Our target is a GAF domain-containing protein from Micrococcaceae, with this sequence: MGKAALTPVNQKRTRQHAVAALGASGKFLLTPEQAEAERLKSLRETNLLDSGPEEPFDRIVGATRKFFNVGAASLSLIDGDVQHFKSVVGPLRDETPRQIALCTATVERNTMLIINDTLTDDRFASNPLVVGDPHIRFYAGFPLHGPRGWNIGTLCIIDQKPRSFPPSEQQVLRILAAIAQSYIDIRT

Our starting binder is an antibody Fv: VH: EVQLVQSGAEVKKPGESLKISCKGSGYTFTDSLIGWVRQMPGKGLEWMGIIFPDDSFTRYSPSFQGQVTISADKSISTAYLQWSSLKASDTAMYYCARIPVTGNTISPDIWGQGTMVTVSS VL: DIQMTQSPSTLSASVGDRVTITCRASQSVGNLLAWYQQRPGKAPKLLIYKASSLESGVPSRFSGSGSGTEFTLTISSLQPDDFATYYCQHLPTVDFTATFGQGTKVEIK

Co-folded model of the target and the binder:
Amino acid sequence: MGKAALTPVNQKRTRQHAVAALGASGKFLLTPEQAEAERLKSLRETNLLDSGPEEPFDRIVGATRKFFNVGAASLSLIDGDVQHFKSVVGPLRDETPRQIALCTATVERNTMLIINDTLTDDRFASNPLVVGDPHIRFYAGFPLHGPRGWNIGTLCIIDQKPRSFPPSEQQVLRILAAIAQSYIDIRT
Amino acid sequence: EVQLVQSGAEVKKPGESLKISCKGSGYTFTDSLIGWVRQMPGKGLEWMGIIFPDDSFTRYSPSFQGQVTISADKSISTAYLQWSSLKASDTAMYYCARIPVTGNTISPDIWGQGTMVTVSS
Amino acid sequence: DIQMTQSPSTLSASVGDRVTITCRASQSVGNLLAWYQQRPGKAPKLLIYKASSLESGVPSRFSGSGSGTEFTLTISSLQPDDFATYYCQHLPTVDFTATFGQGTKVEIK
Repeated sequence: MGKAALTPVNQKRTRQHAVAALGASGKFLLTPEQAEAERLKSLRETNLLDSGPEEPFDRIVGATRKFFNVGAASLSLIDGDVQHFKSVVGPLRDETPRQIALCTATVERNTMLIINDTLTDDRFASNPLVVGDPHIRFYAGFPLHGPRGWNIGTLCIIDQKPRSFPPSEQQVLRILAAIAQSYIDIRT
Repeated sequence: EVQLVQSGAEVKKPGESLKISCKGSGYTFTDSLIGWVRQMPGKGLEWMGIIFPDDSFTRYSPSFQGQVTISADKSISTAYLQWSSLKASDTAMYYCARIPVTGNTISPDIWGQGTMVTVSS
Repeated sequence: DIQMTQSPSTLSASVGDRVTITCRASQSVGNLLAWYQQRPGKAPKLLIYKASSLESGVPSRFSGSGSGTEFTLTISSLQPDDFATYYCQHLPTVDFTATFGQGTKVEIK
């Protein structure tokens, strides 16, 4: 990921905790605590946590894993202290502490996160999910948002082997995320 | 100004080869997909396939797989549609279209003017 | 694969009329639905993307609505330039295929 400054909503918004208070609207109106409260409100308004399995999301996640031929794919939701899976295909636990979930890094951004090899990335090389089960080596995730543009989760792919992720595959993930996002958008 | 400019109309005989072109300008050619669309005389629009010019990643609709070749030369911002052996049933208007993928928005937004291909004995 | 069915196939209308065209998908496409206008002898032109978002430079008399499987294009007051064929299209499927509706021809009454 390249060097970044404050920019419009779609790209290059790289932020510390105070900068995360900008939200999807780009306004400096909220403390980190207020921003997190608004993000959680956005997540709950989608009703994704309480609705159980839903065929459209299962179809997208299944197609995602199949297209990329990776060990796992998921649509994850980052709630308070826990990552939940709205849908998952592959050998992943039902719940993951937010602080160790790789998708947490993705929801803190407005751009795709790509890690070709976790062991070569200082942010993740010591992560419990990398050094221990399930031994994640490759990750790519795209942020998904709820009402008012707050990031609530991700569409992601994970593998136990390092993997390149060329521009064409990045476009595929964006397309799949757009499909997932469209189903989220029509609920609210 | 964003434009896709296609090569001129073609009149061919069955069995001949043909390669038509679509040149993009006014945008970064390698940042978007290019799609090809057929419109047979008096008929609707049919999706043929796509290419990502940056690495030549291609996908064809099932009915066109093996019938045409989609390619690109990114050094001259040009995509191509090619037949090795034309049939009379290939007579149609052919369009190229740009498909930007920005954030999570995807729509063919800019279309070429079309290339009429006529295949007759 | 997803089938897109437009109705009606042809409609006759006068300048000033409110025109409504319906597009039905065989399975949900969320809001990833676009509308195109094709005048005789011309390339298609994007009008509406994401079901209801108006493309830049398109007159505000055009609007789109709907989600899931049922979508509507509305022309609030038909103008002479609006006599054309209109297509809906879902994009994308996971196979990178896109499907157009069969088209709706809007003719002068």

The site is a largely hydrophobic, helical surface. The heavy chain sits around the target's Pro167, Ser168 and Gln171, both chains reach Phe67, Val172 and Ile175, and the light chain continues along Ile179 to Ser182, Tyr183 and Ile186. Binder residues carry H: or L: for the heavy or light chain and are numbered sequentially along each, while target residues have no prefix. Every structure and outcome here comes from computational prediction, and none from measurement.

We begin with L:p.Pro92Lys, in CDR-L3. The predicted outcome is a loss of affinity against the starting design. The proline just grazes Ile179, and with lysine the antibody cannot be placed reliably on the target. A charge may be unwelcome beside that hydrocarbon side chain, or the loop may need proline's rigidity. We keep the proline.

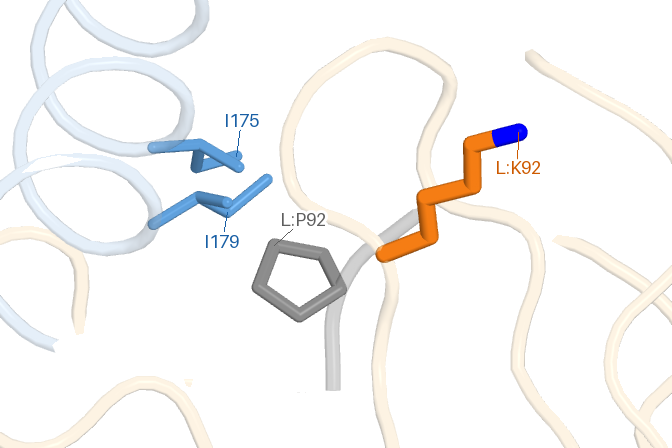
L:p.Pro92Lys is laid onto the earlier pose near Ile175 and Ile179, with the old side chain gray, the new one orange and target residues blue. Each close-up shows one of several predicted models, with close polar atoms joined by dashes; the text goes by what most predictions agree on, which may be fewer bonds.

Given L:p.Asn31Tyr, in CDR-L1, the next variant is expected to fall short of the starting design in binding. The asparagine rests against Ser182, whereas the tyrosine variant has no dependable binding geometry. Perhaps a rigid ring fits poorly where a compact amide sits. The starting design stays.

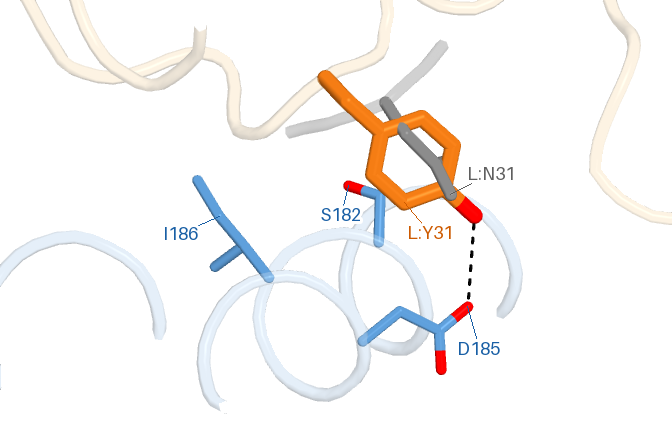
L:p.Asn31Tyr is shown with Ser182, Asp185 and Ile186.

With H:p.Asp54Val, in CDR-H2, predicted binding improves greatly. The aspartate only brushes Pro167, but valine packs against both Pro167 and Ser168. A carboxylate is costly to strip of water, so a small nonpolar group plausibly makes a better neighbor for a proline ring. Around it, the backbone of H:Thr30 gains a hydrogen bond to Gln171, H:Phe52 trades Pro167 for Val172, and L:Asn31 reaches Ile186. This becomes the best design so far.

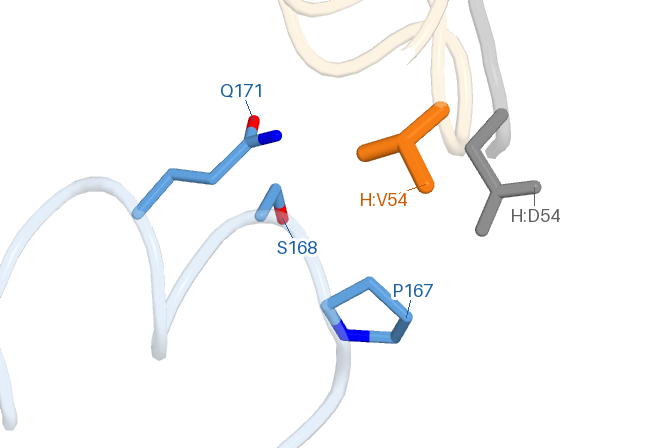
H:p.Asp54Val is shown with Pro167, Ser168 and Gln171.

H:p.Asp55Trp, H:p.Phe57Arg and L:p.Ser28Ile, placed together in that design, shift modelled binding sharply for the worse. Beforehand, H:Asp55 hydrogen-bonds to the side chain and backbone of Ser168, H:Phe57 lies against Phe67 and Ser168, and the L:Ser28 backbone bonds to Tyr183. Afterward, the pose is too uncertain to read. Tryptophan's side chain cannot accept hydrogen bonds as aspartate's does, which makes it a suspect, but the trial cannot divide the blame. We keep none of the three.

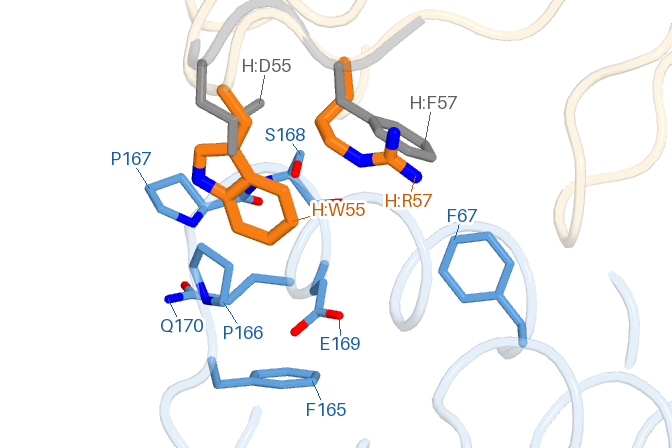
H:p.Asp55Trp and H:p.Phe57Arg are laid onto the earlier pose near Phe67 and the stretch from Phe165 to Gln170.

Next comes H:p.Pro108Lys, in CDR-H3, and the prediction is a large loss of affinity. Neither side chain makes a lasting contact with the target, although elsewhere L:Val94 loses Leu176. The contacts hardly explain so large an effect. The proline may support the loop's shape, and it stays.

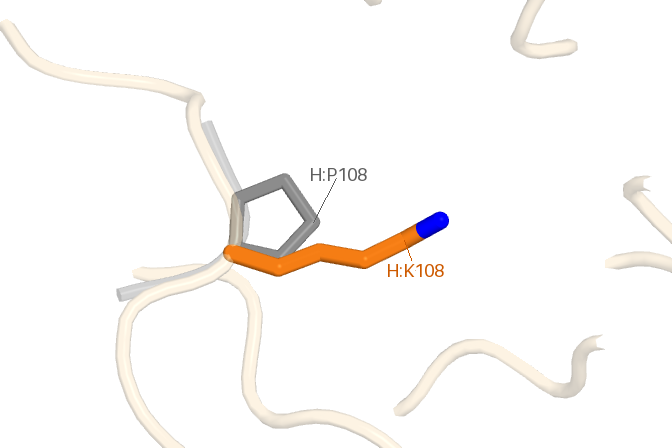
H:p.Pro108Lys is shown with no target residue close enough to draw.

Given L:p.Val29Asp, L:p.Thr93Leu and L:p.Phe96Tyr, we expect binding to fall far short of the best design so far. L:Val29 originally skims Ser182 and Tyr183, L:Thr93 skims Ile179, and L:Phe96 presses on Val172 and Ile175. The variant finds no convincing placement. Burying tyrosine's hydroxyl in that greasy patch could be costly, though the new charge or the bulkier leucine could matter as much. All three are dropped.

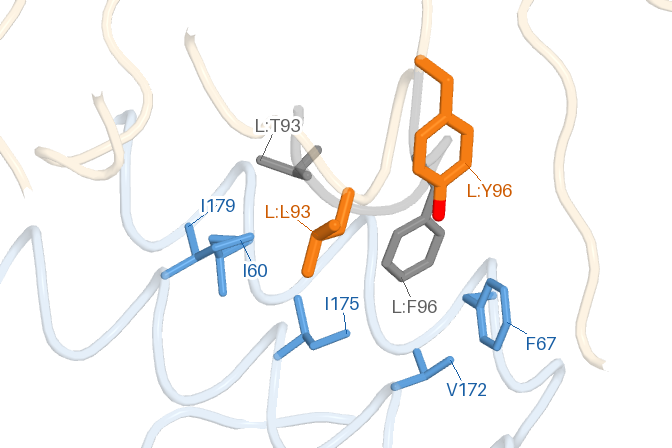
L:p.Thr93Leu and L:p.Phe96Tyr are laid onto the earlier pose near Ile60, Phe67, Val172, Ile175 and Ile179.

With H:p.Thr28Ser, H:p.Phe57Arg and H:p.Gly103Asp, one in each heavy-chain CDR, computed binding improves. Positions H:28 and H:103 have no stable target contact before or after. At H:57, arginine gives up the packing on Phe67 but stays against Ser168 and adds a hydrogen bond to it. Meanwhile H:Arg59 takes up Phe67, and L:Pro92 settles onto Ile175 and Ile179. A hydrogen-bond donor beside serine is an appealing explanation, but this same arginine was part of an earlier losing combination, and neither trial isolates it. All three substitutions join H:Val54 in the best design so far.

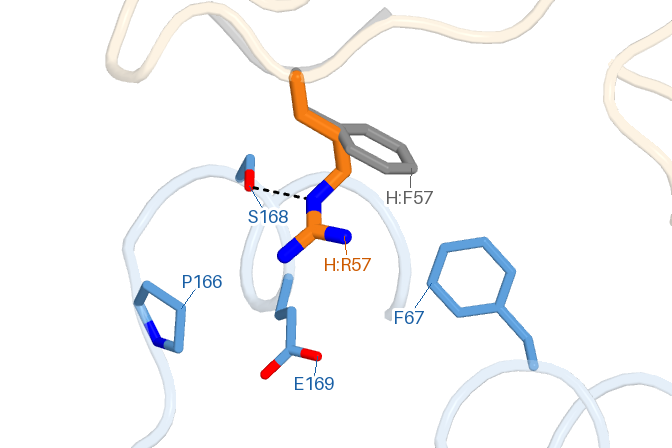
H:p.Phe57Arg is shown with Phe67, Pro166, Ser168 and Glu169.

L:p.Thr93Ser, placed in this new background, leaves predicted binding about where it was. Both residues make only glancing contact with Ile179, which neighboring L:Val94 now packs against. Threonine's extra methyl group seems to matter little, and the substitution is not carried forward.

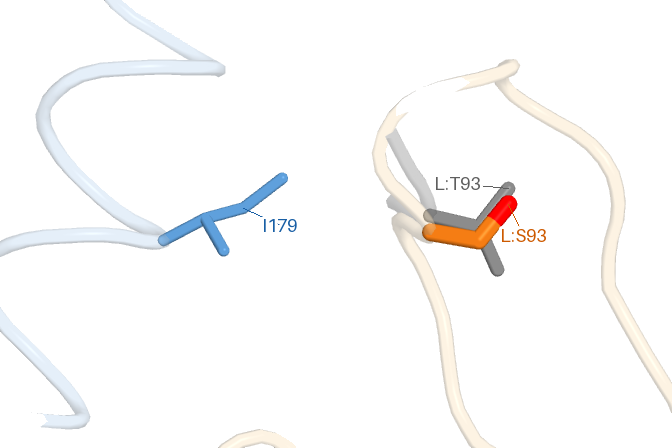
L:p.Thr93Ser is shown beside Ile179.

Now take H:p.Arg57Gln, H:p.Val101Arg and L:p.Leu32Ile. The predicted outcome is a loss of affinity. Glutamine stays against Ser168 without the hydrogen bond, and isoleucine loses leucine's hold on Ile179 and Ser182. In CDR-H3, valine's packing on Gln171, Arg174 and Ile175 gives way to a positive charge close to Arg174, which probably repels it. The pose shifts: H:Val54 reaches Gln171, and H:Asn104 packs on Ala178 and bonds to its backbone. But H:Phe52 leaves Gln171, L:Ser28 leaves Tyr183, and L:Asn31 leaves Ile186. Any of the substitutions could contribute, and we set them aside.

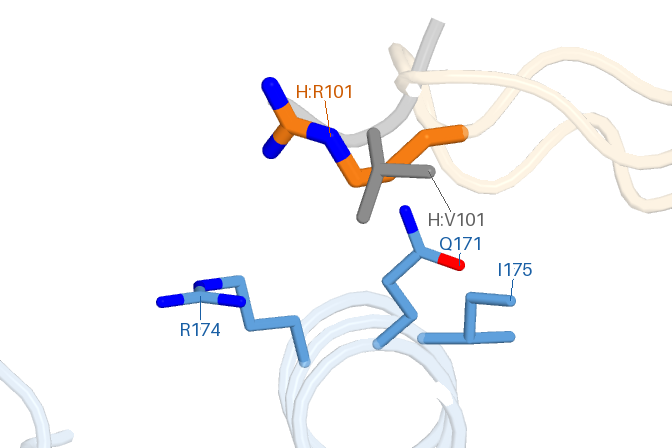
H:p.Val101Arg is shown with Gln171, Arg174 and Ile175.

Given H:p.Asp31His, H:p.Phe52Leu and H:p.Arg59Trp, the variant is expected to bind far more weakly than the best design so far. In that design, H:Asp31 lightly touches Gln171, H:Phe52 covers Ser168, Gln171 and Val172, and H:Arg59 leans on Phe67. No trustworthy pose emerges for the variant. Losing phenylalanine's broad, flat face is one possible cause, and crowding by tryptophan is another. Nothing is kept.

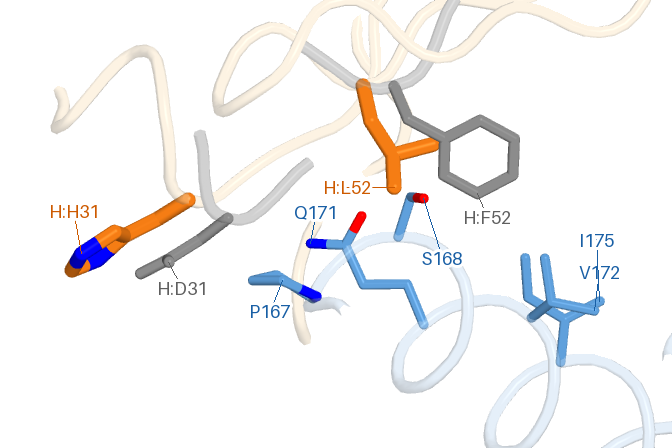
H:p.Phe52Leu and H:p.Asp31His are laid onto the earlier pose near Pro167, Ser168, Gln171, Val172 and Ile175.

With L:p.Val94Ala, in CDR-L3, modelled binding holds roughly steady. Valine packs against Ile60 and Ala63, while the shorter alanine only grazes Ala63 and Leu176. Notice that real packing in the model can disappear at little apparent cost, which suggests that this side chain is a minor contributor. We stay with valine.

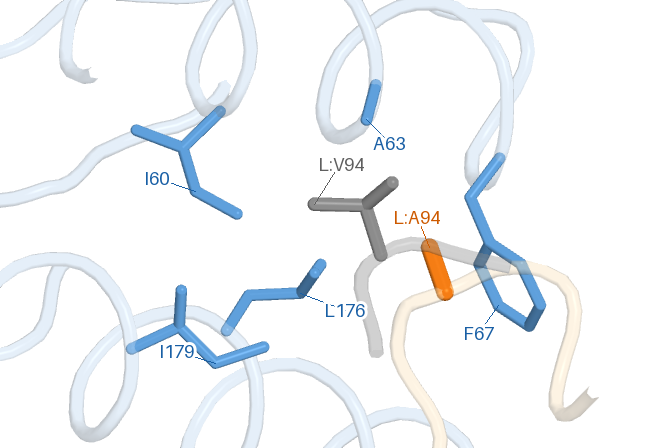
L:p.Val94Ala is shown with Ile60, Ala63, Phe67, Leu176 and Ile179.

H:p.Val101Tyr, L:p.Ser28Tyr and L:p.Thr93Phe, placed in the best design so far, shift predicted binding unfavorably. H:Tyr101 keeps valine's partners and adds a hydrogen bond to Gln171. L:Tyr28 packs on Pro56 and Tyr183, and its backbone bond moves from Tyr183 to the target's Arg59. L:Phe93 lies on Ile175, where threonine only brushed Ile179. Elsewhere H:Leu33 gains Ile175 and L:Val94 trades Ala63 for Ile179, while L:Ser67 loses Ile186 and L:Pro92 loses Ile175. The contacts give no clear verdict, though the rings may gain their packing at the expense of the existing fit. We discard them.

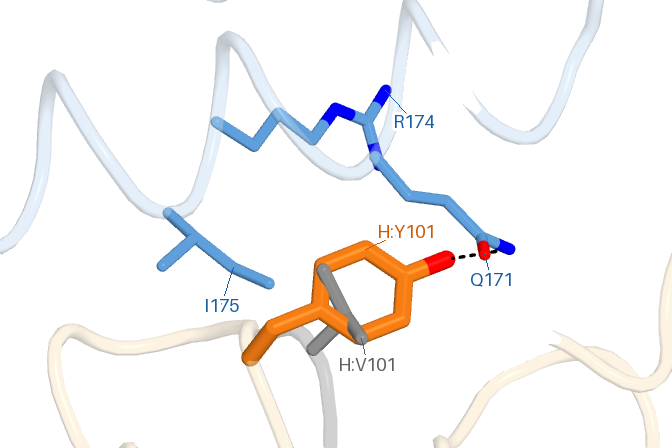
H:p.Val101Tyr is shown with Gln171, Arg174 and Ile175.

For L:p.Asn31His, the prediction is a large loss of affinity. Asparagine by now touches both Ser182 and Ile186, and with histidine the binding geometry becomes uncertain. Together with the tyrosine trial, this suggests that the spot suits a small amide better than an aromatic ring. Asparagine remains.

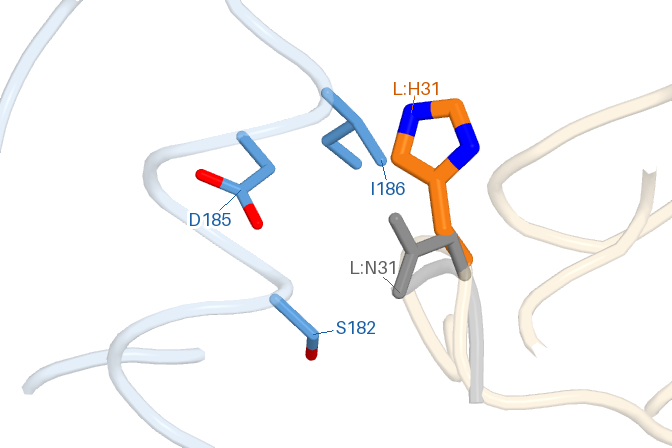
L:p.Asn31His is laid onto the earlier pose near Ser182, Asp185 and Ile186.

Given H:p.Arg57Gln, H:p.Val101Trp and L:p.Gly30Met, expected binding falls far below that of the best design so far. Glutamine again lacks the hydrogen bond to Ser168, and tryptophan keeps Arg174 and Ile175 but loses Gln171. Where glycine skims Ser182, Tyr183 and Ile186, methionine packs on Pro56, Ile60 and Tyr183. The L:Ser28 backbone switches from Tyr183 to the target's Arg59, L:Leu32 loses Ser182, and L:Ser67 loses Ile186. Added bulk may be easing the light chain off this end of the helix, though we cannot single out a cause. None of these goes forward.

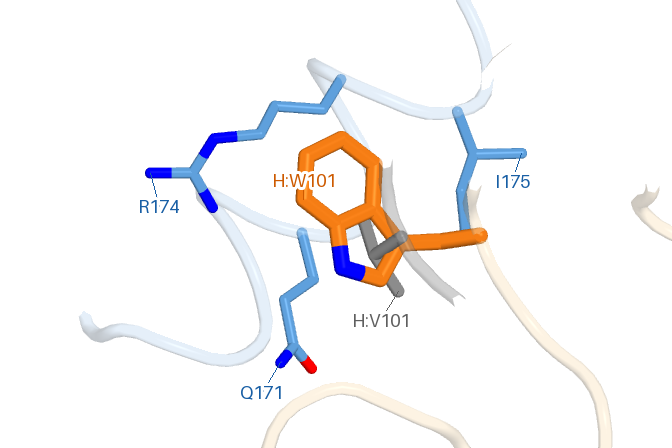
H:p.Val101Trp is shown with Gln171, Arg174 and Ile175.

With H:p.Asp55Phe, H:p.Arg57Ser and L:p.Ser28Gly, computed binding weakens greatly. Both original heavy-chain residues hydrogen-bond to Ser168, and the L:Ser28 backbone bonds to Tyr183. The variant cannot be positioned with any assurance. Phenylalanine has no polar group to offer, serine has little of arginine's reach, and glycine may loosen CDR-L1, so each could play a part. We leave them out.

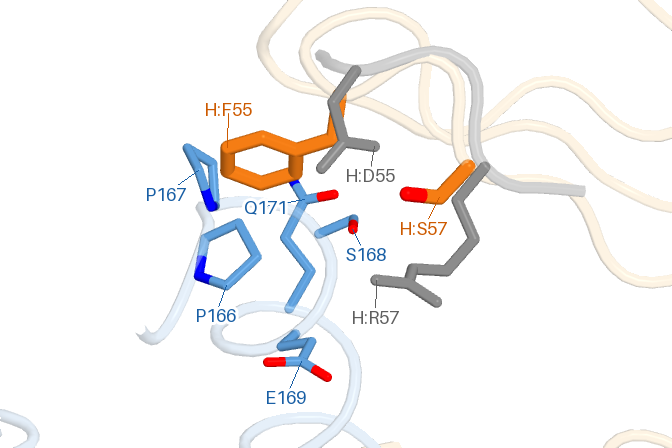
H:p.Asp55Phe and H:p.Arg57Ser are laid onto the earlier pose near Pro166, Pro167, Ser168, Glu169 and Gln171.

H:p.Asp31Ala, L:p.Leu32Ser and L:p.Phe96Asn, placed in the best design so far, move predicted binding strongly downward. H:Asp31 scarcely meets Gln171, but L:Leu32 covers Ile179 and Ser182, and L:Phe96 nestles among Phe67, Val172, Ile175 and Leu176. The variant yields no reliable pose. A reasonable inference is that small polar groups cannot replace this hydrophobic cover, although the alanine's share is unknown. These substitutions are dropped.

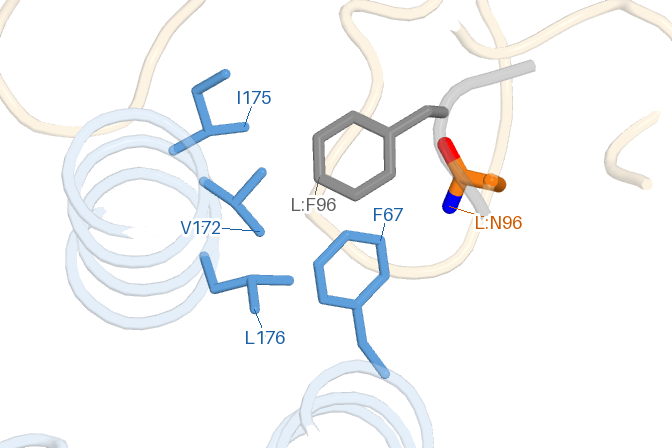
L:p.Phe96Asn is laid onto the earlier pose near Phe67, Val172, Ile175 and Leu176.

The best design overall therefore carries H:p.Thr28Ser, H:p.Asp54Val, H:p.Phe57Arg and H:p.Gly103Asp, with the light chain unchanged, and is predicted to bind far better than the start.

Here is its sequence: VH: EVQLVQSGAEVKKPGESLKISCKGSGYSFTDSLIGWVRQMPGKGLEWMGIIFPVDSRTRYSPSFQGQVTISADKSISTAYLQWSSLKASDTAMYYCARIPVTDNTISPDIWGQGTMVTVSS VL: DIQMTQSPSTLSASVGDRVTITCRASQSVGNLLAWYQQRPGKAPKLLIYKASSLESGVPSRFSGSGSGTEFTLTISSLQPDDFATYYCQHLPTVDFTATFGQGTKVEIK

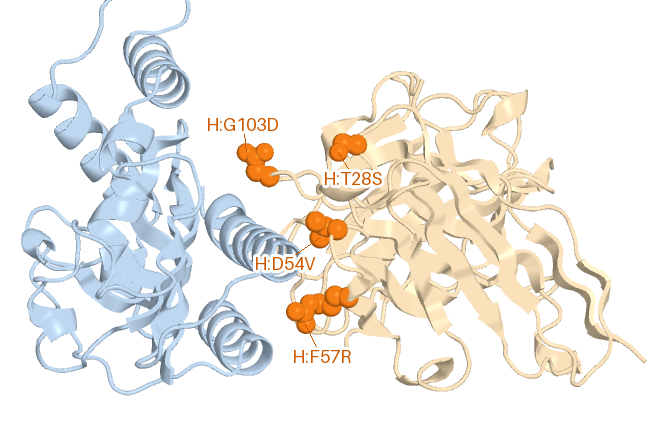
The whole final complex shows the target in pale blue and the binder in pale orange, with side chains that differ from the start as orange spheres.

So what does this target want? At Pro167 and Ser168, the predictions favor a small hydrophobic valine over aspartate at H:54, the one gain traced to a single substitution. Beside it they favor hydrogen-bonding partners for Ser168, H:Asp55 and H:Arg57, with H:Arg59 against Phe67. Along the hydrophobic face from Val172 to Ile179, they favor aromatic H:Phe52 and L:Phe96 and aliphatic H:Val101 and L:Leu32. The evidence for these polar and hydrophobic partners comes from combined substitutions, so hold it more loosely. Near Ser182, Tyr183 and Ile186, the favored arrangement keeps compact L:Asn31 and the backbone bond from L:Ser28.

The predictions tolerate smaller side chains at L:93 and L:94. They disfavor lysine in place of L:Pro92 or H:Pro108, and rings at L:31. More tentatively, they disfavor a positive charge facing Arg174, polar groups over the hydrophobic face, and bulky additions that win new contacts by giving up existing ones.